# Reading a minibinder's interface with a sigma24 subunit

The surface this binder covers is a patch of aromatic and aliphatic side chains on several helices, bordered by loops that carry charged residues. It belongs to a DNA-directed RNA polymerase specialized sigma subunit of the sigma24 family, from Actinomycetes.

The target sequence, which may be one domain of the protein: MARLPSLLRFAVVLTGDRDLAQDIVQEVLARVQARWRRISETEDLEAHVRRMVLNEYLSWRRFWAVRRLRDVQGSVPDGLWERLAGLGRKQRAVLVLRYYEQLDDGQIADWLGSSRPAVRGLASKSLKTLRLEPELVERIPAEEKS

The starting design, an 80-residue minibinder: GREEINEALRRLIREMEELKDRIPDTEEGPQYILLFRIYRDLVQKGLAAEAAGEPAYSEAALEYYREIGRIYAAAFRELA

Computed backbone of the complex, before any changes:
Amino acid sequence: MARLPSLLRFAVVLTGDRDLAQDIVQEVLARVQARWRRISETEDLEAHVRRMVLNEYLSWRRFWAVRRLRDVQGSVPDGLWERLAGLGRKQRAVLVLRYYEQLDDGQIADWLGSSRPAVRGLASKSLKTLRLEPELVERIPAEEKS
Amino acid sequence: GREEINEALRRLIREMEELKDRIPDTEEGPQYILLFRIYRDLVQKGLAAEAAGEPAYSEAALEYYREIGRIYAAAFRELA
């Protein structure tokens, strides 16, 4: 696989754990090898394999007990790592697919077996958990008196 | 004011863009890359709205993003 480092990086971002990511990628590559004739005919092989990594991550029962994010000394925002660790797997997946893989809501919905509104809701909830919610320009004006 | 904050936001994003390829592929590195990409998207949308004459964020929100950006940039400098 000419793209193995990129696939591993995708899995690391999903899991937050390099050892687990390696395990998931190894499982996926074994399945690709076993089904090579069918999979090699897909128009976008990299996307297909990344979908397999995503599906394995979402089904990985052992992972949910191991979310080890190291503290980084210095200016790390208070509670950031705890907030990242508090994301559910689908919440993390939506953020990774939207912001790391740059997929649109229709593509994300397709990959997750969901709908565009469900993807938007999940993304919004995830951003609230991270305290990165957008704030709109304040309406005219709390002090308007005109 | 707003333009000063917006310029600081542009500089912070530019700095992190230049550093991101040097972030180690460790457990925290990829997470910082994800957070940066989320931050960049949200801030760039606000900057585009400003350029279109339809500001999307309050000044307080821009100040919050500037503080977040300073924290992320400091982390990038340490990790790179």
């Amino acid at each position: 696989m000419a793209r193995l480092p990129s696939l591993l990086r995708f899995a690391v971002v999903l899991t937050g754990d390099r050892d687990l990511a390696q395990d998931i990628v190894q499982e996926v590559l074994a399945r690709v090898q076993a089904r090579w004739r069918r999979i090699s005919e897909t128009e976008d092989l990299e996307a297909h394999v990344r979908r397999m990594v995503l599906n394995e991550y979402l089904s990985w029962r052992r992972f949910w007990a191991v979310r080890r994010l190291r503290d980084v000394q210095g200016s790390v925002p208070d509670g950031l790592w705890e907030r990242l660790a508090g994301l559910g797997r689908k919440q993390r997946a939506v953020l990774v697919l939207r912001y790391y893989e740059q997929l649109d809501d229709g593509q994300i919905a397709d990959w997750l077996g969901s709908s565009r509104p469900a993807v938007r809701g999940l993304a919004s909830k995830s951003l609230k958990t991270l305290r990165l919610e957008p704030e709109l320009v304040e309406r005219i004006p709390a002090e308007e008196k005109s | 004011g707003r333009e000063e904050i917006n310029e600081a936001l542009r500089r912070l994003i530019r700095e992190m863009e230049e550093l991101k390829d040097r972030i180690p592929d460790t457990e925290e590195g990829p997470q910082y890359i994800l957070l940066f990409r989320i931050y960049r998207d949200l801030v760039q949308k606000g900057l585009a709205a400003e350029a279109a004459g339809e500001p999307a964020y309050s000044e307080a929100a821009l100040e919050y993003y500037r503080e977040i950006g300073r924290i992320y940039a400091a982390a990038f400098r340490e990790l790179a």

The binder lays its second helix across the patch, with further contacts from its third helix and loops. Every structure and effect described here comes from computation, and none from measurement. Each mutant is made from, and compared with, the working design, meaning the best design so far.

## The loops and flanks of the interface

Binder A56 sits in the loop between helices 2 and 3, making a backbone-to-backbone hydrogen bond with target V137. Does A56→G weaken predicted binding?

Prediction: No, it strengthens it. G56 loses that bond and only grazes target R139, so the contacts do not explain the gain. Glycine may let the loop bend more comfortably. The working design now carries G56.

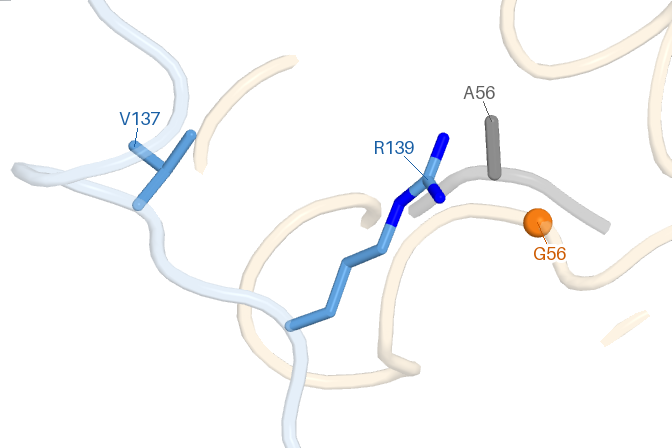
A56→G near target V137 and R139, with the old side chain gray, the new one orange and target residues blue. These views use one predicted model apiece and draw its polar contacts as dashes; the text goes by what most predictions agree on, which may be fewer bonds.

Binder A75, in helix 3, has no lasting contact with the target. Should we expect gain, loss or no change from A75→R?

Prediction: No change. The arginine just brushes target S75 and apparently finds no partner for its charge. The substitution is not adopted here.

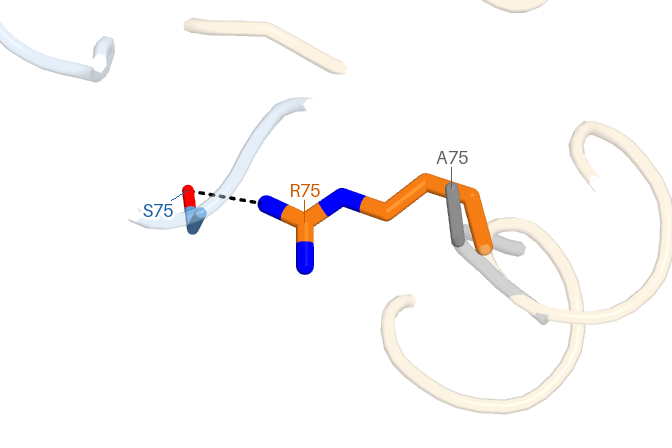
A75→R beside target S75.

Binder E27, in the loop before helix 2, rests against target R18. Would E27→F be expected to bind better or worse than the working design?

Prediction: Neither; about the same. The ring spreads over target G16, D17, R18 and V72, but this largely polar edge probably offers little reward for a hydrophobic group. E27 stays.

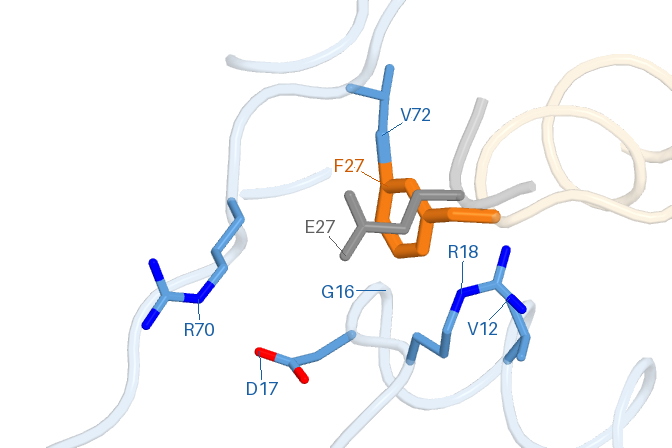
E27→F among target G16, D17, R18 and V72.

Next door, binder E28 in helix 2 lies against target V72 and W81. Should we prioritize E28→L when choosing which binders to make?

Prediction: There is no particular reason to, as modelled binding is unchanged. Leucine touches the same residues, and binder Y72 picks up target L80. Glutamate's own carbon atoms may already supply the useful packing, and E28 remains.

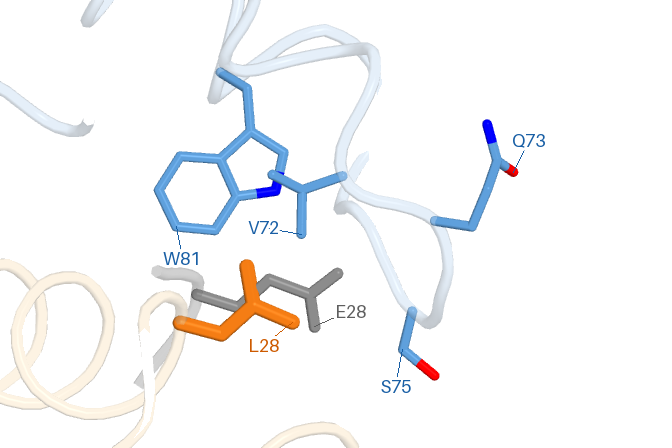
E28→L with target V72, Q73, S75 and W81.

Return to binder E27 and its contact with target R18. Is trimming it, with E27→A, neutral for computed binding?

Prediction: Yes, neutral. Alanine only skims target V12, G16 and R18. Since glutamate, phenylalanine and alanine fare alike, this loop side chain seems to contribute little. The working design keeps E27.

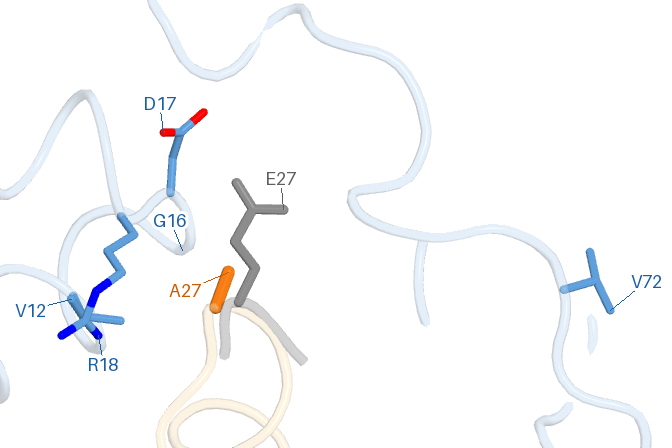
E27→A near target V12, G16 and R18.

Binder Y64, in helix 3, hydrogen-bonds to the backbone of target R131 and leans on target V137. True or false: Y64→H would favor binding in the model.

Prediction: False; binding would be unaffected. Histidine preserves the hydrogen bond, which may be why it suffices, but gives up V137. Elsewhere, binder I68 gains target L132 while binder I33 loses target Y100. Tyrosine is retained.

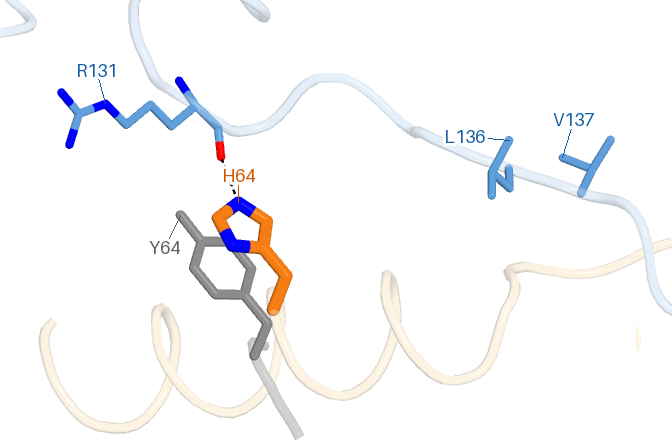
Y64→H with target R131, L136 and V137.

One turn along helix 3, binder I68 scarcely reaches target L132. Does I68→L weaken modelled binding?

Prediction: No, it looks unaffected. Leucine has the same size and makes the same glancing contact, a likely reason for the tie. Binder Q31 gains target L69, and binder A61 loses target V137. I68 stays.

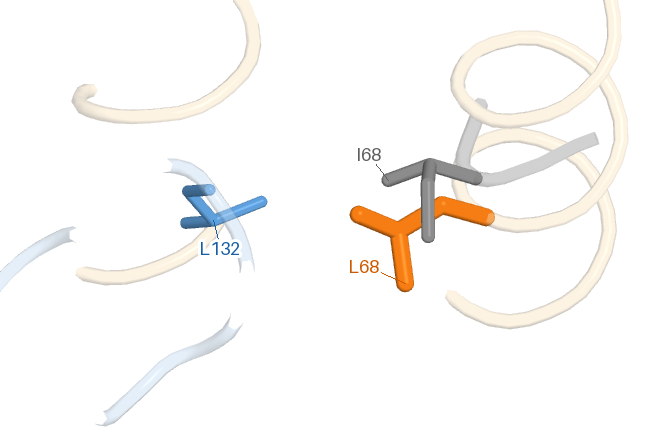
I68→L beside target L132.

## Helix 2 and the hydrophobic patch

Binder L34, in helix 2, nestles against target V13 and V96. Do we expect gain, loss or no change from L34→F?

Prediction: Gain. The ring keeps both partners and also reaches target W81, L84, L95, Y99 and Y100, suggesting that it fills a hydrophobic pocket that leucine only partly occupies.

The binder shifts as well. Its L35 now meets target W81, its R37 meets target Q102, and its D41 hydrogen-bonds to target Y99. In exchange, binder P30 leaves target V13, and binder Q31 loses hydrogen bonds to target R92 and the V12 backbone. F34 joins G56 in the working design.

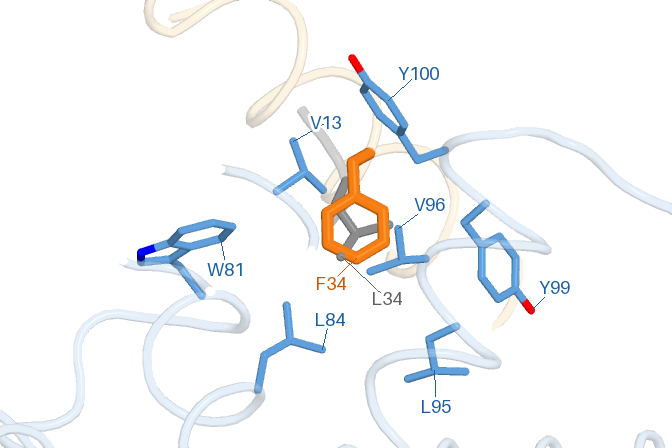
L34→F among target V13, W81, L84, L95, V96, Y99 and Y100.

Binder F34 now touches that whole cluster of aromatic and aliphatic side chains. Would F34→V be expected to bind better or worse than the working design?

Prediction: Far worse. Valine retains only target Y100, and the pose moves, bringing binder L35 against target L84. Leucine, phenylalanine and valine are all hydrophobic, so reach and ring shape are probably what set phenylalanine apart. F34 is kept.

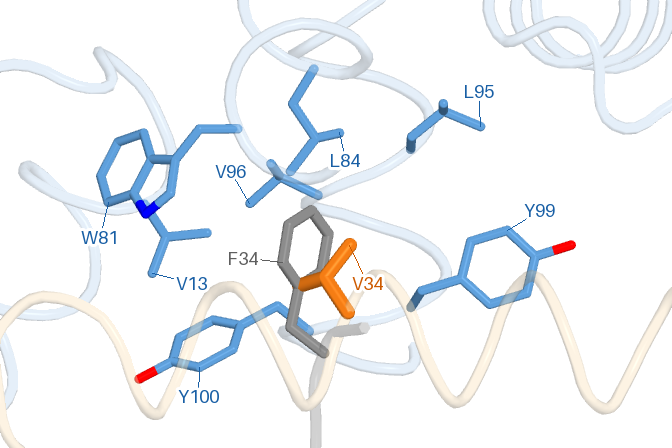
F34→V with target V13, W81, L84, Y99 and Y100.

The neighboring binder residue, L35, lies against target L80 and W81. Does L35→K deserve priority among the binders we might make?

Prediction: Not particularly; computed binding is unchanged. Lysine still touches W81 and forms a salt bridge with target D78. Binder R37 gains a hydrogen bond to the backbone of target Y100, while binder F34 loses target W81. The new polar contacts may simply offset the lost packing. L35 remains.

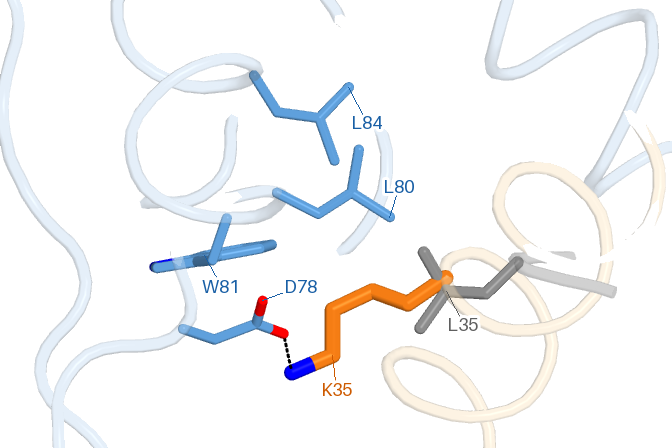
L35→K with target D78, L80, W81 and L84.

Farther along helix 2, binder L42 presses against target L127 and R131. Is L42→N neutral as far as predicted binding goes?

Prediction: No, it is strongly detrimental. Asparagine makes only faint contact with target Y99, L127, L132 and E133, and its polar amide is probably a poor substitute for leucine's nonpolar surface. The binder repositions: its Q31 regains hydrogen bonds to target R92 and the V12 backbone, and its Y32 meets target W81. However, binder F34 loses target W81, binder R37 loses target Q102, and binder D41 loses its hydrogen bond to target Y99. L42 stays.

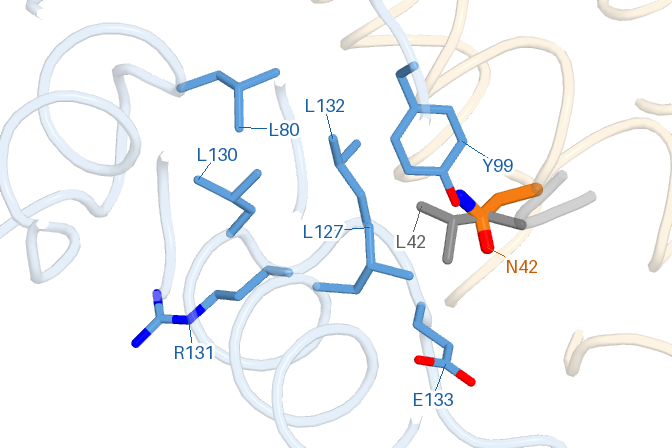
L42→N among target Y99, L127, R131, L132 and E133.

Binder D41, also in helix 2, both touches target Y99 and hydrogen-bonds to it. True or false: relative to the working design, D41→M would favor modelled binding.

Prediction: False; it would disfavor it. Methionine contacts target Y99 and L127, but the hydrogen bond is gone. Binder I38 gains target L95, and binder L35 loses target L80. A carboxylate is a good partner for a tyrosine hydroxyl, and extra packing apparently cannot replace it. D41 is retained.

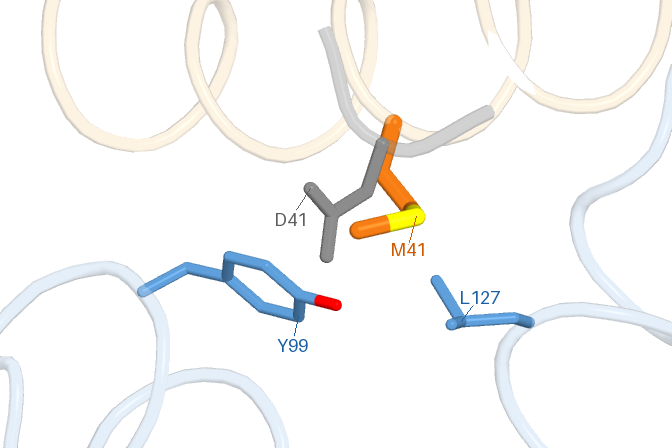
D41→M beside target Y99 and L127.

## Across both helices and their connecting loop

Binder A75 in helix 3 still has no stable target contact, though the working design now contains F34. In this setting, does A75→R weaken predicted binding?

Prediction: No, it strengthens it. R75 has no stable partner either, so the contacts leave this unexplained. An effect on overall charge or on the helix is possible, and the earlier neutral result suggests that any benefit depends on context. R75 is carried forward.

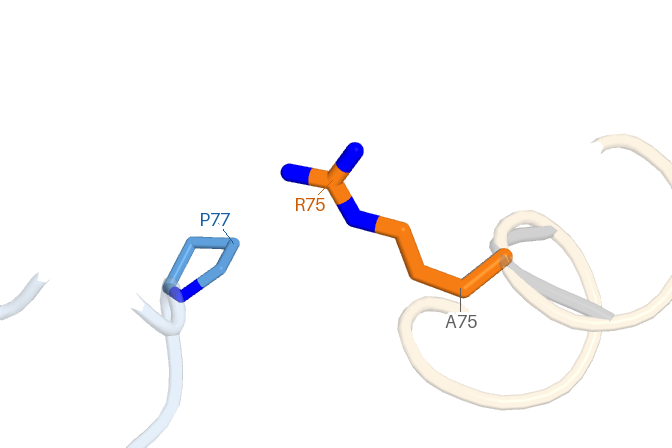
A75→R near target P77, with the previous binder superimposed on the new pose.

Back in helix 2, binder L35 still rests on target L80 and W81. Is the forecast gain, loss or no change for L35→M?

Prediction: Loss. Methionine keeps both partners and adds target V76 and L84, so the contacts give no clear reason. Flexibility alone is an unlikely cause, since flexible lysine is tolerated here in the earlier working design. L35 stays.

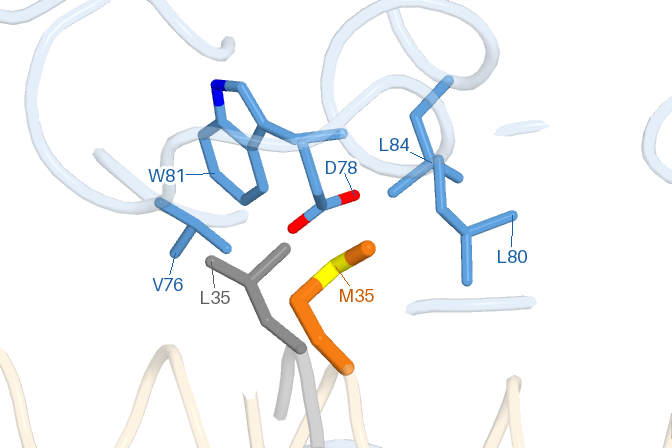
L35→M among target V76, L80, W81 and L84.

Binder P55, in the loop between helices 2 and 3, makes no consistent contact with the target. Would we expect P55→Y to bind better or worse than the working design?

Prediction: Neither; about the same. Tyrosine settles against target R139, but a contact this peripheral may be too exposed to add much. Proline remains.

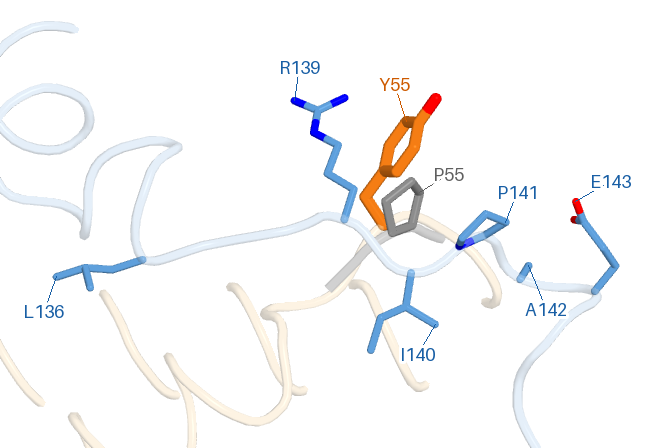
P55→Y near target L136, R139, I140 and P141.

Binder I38, one turn from F34 in helix 2, sits against target Y99. Should I38→S move up our list of binders to make?

Prediction: No, move it down; computed binding falls sharply. The mutant cannot be placed reliably on the target, so its contacts cannot be described. Small, polar serine plausibly leaves a gap in the helix's hydrophobic face. I38 is kept.

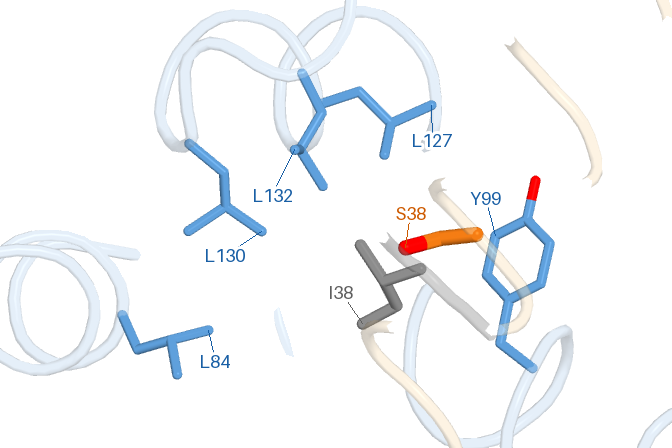
I38→S with target L84, Y99, L127, L130 and L132.

In the current pose, binder Y64 in helix 3 lies against target L132. Is Y64→H neutral for modelled binding here?

Prediction: Yes, neutral. Histidine also lies against L132, while binder L42 gains target L130 and binder P30 loses target R9. Either ring seems adequate in both settings tested, and Y64 stays.

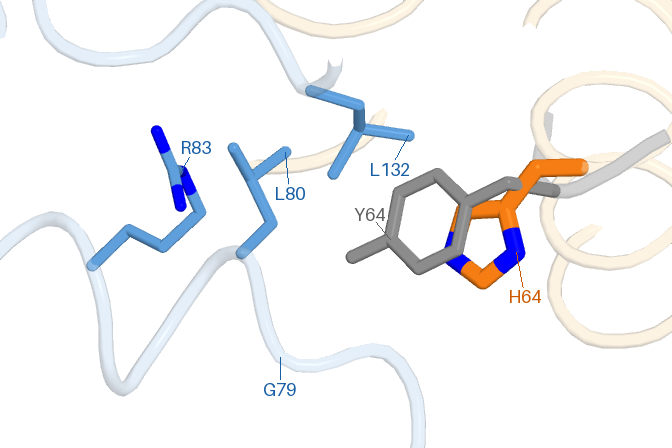
Y64→H with target G79, L80, R83 and L132.

## The interface as a whole

The best design overall carries A56→G, L34→F and A75→R. It is predicted to bind far better than the starting design, and its interface is modelled with confidence.

Its sequence: GREEINEALRRLIREMEELKDRIPDTEEGPQYIFLFRIYRDLVQKGLAAEAAGEPGYSEAALEYYREIGRIYAARFRELA

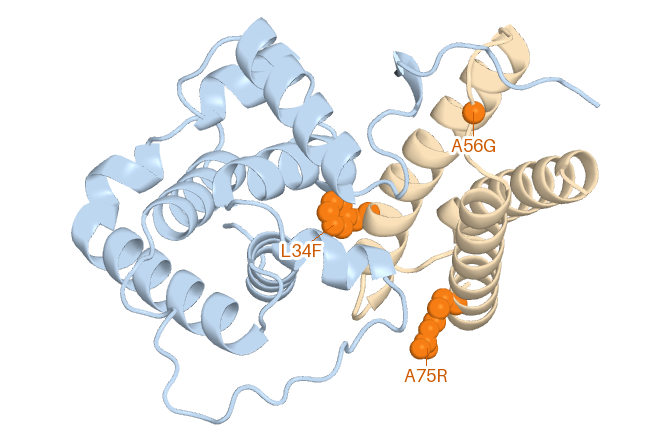
The whole final complex, with the target pale blue, the binder pale orange and the side chains that differ from the start as orange spheres.

What does this target want from a binder? The predictions favor a helix with a substantial hydrophobic face: an aromatic ring at binder position 34 for the pocket lined by target V13, W81, L84, V96, Y99 and Y100, isoleucine at 38 against target Y99, and leucine at 42 against target L127. Beside that face, they favor aspartate at binder position 41, hydrogen-bonded to target Y99. Leucine at binder position 35 suits target L80 and W81, with lysine a tolerated alternative.

At the edges, the predictions favor binder G56 and, with F34 present, R75, although direct contacts explain neither. Binder positions 27, 28, 55, 64 and 68 are indifferent to the substitutions tried. The changes to avoid, by these predictions, are shrinking binder residue 34, putting small polar side chains at 38 or 42, and placing methionine at 35 or 41, even though it touches more of the target.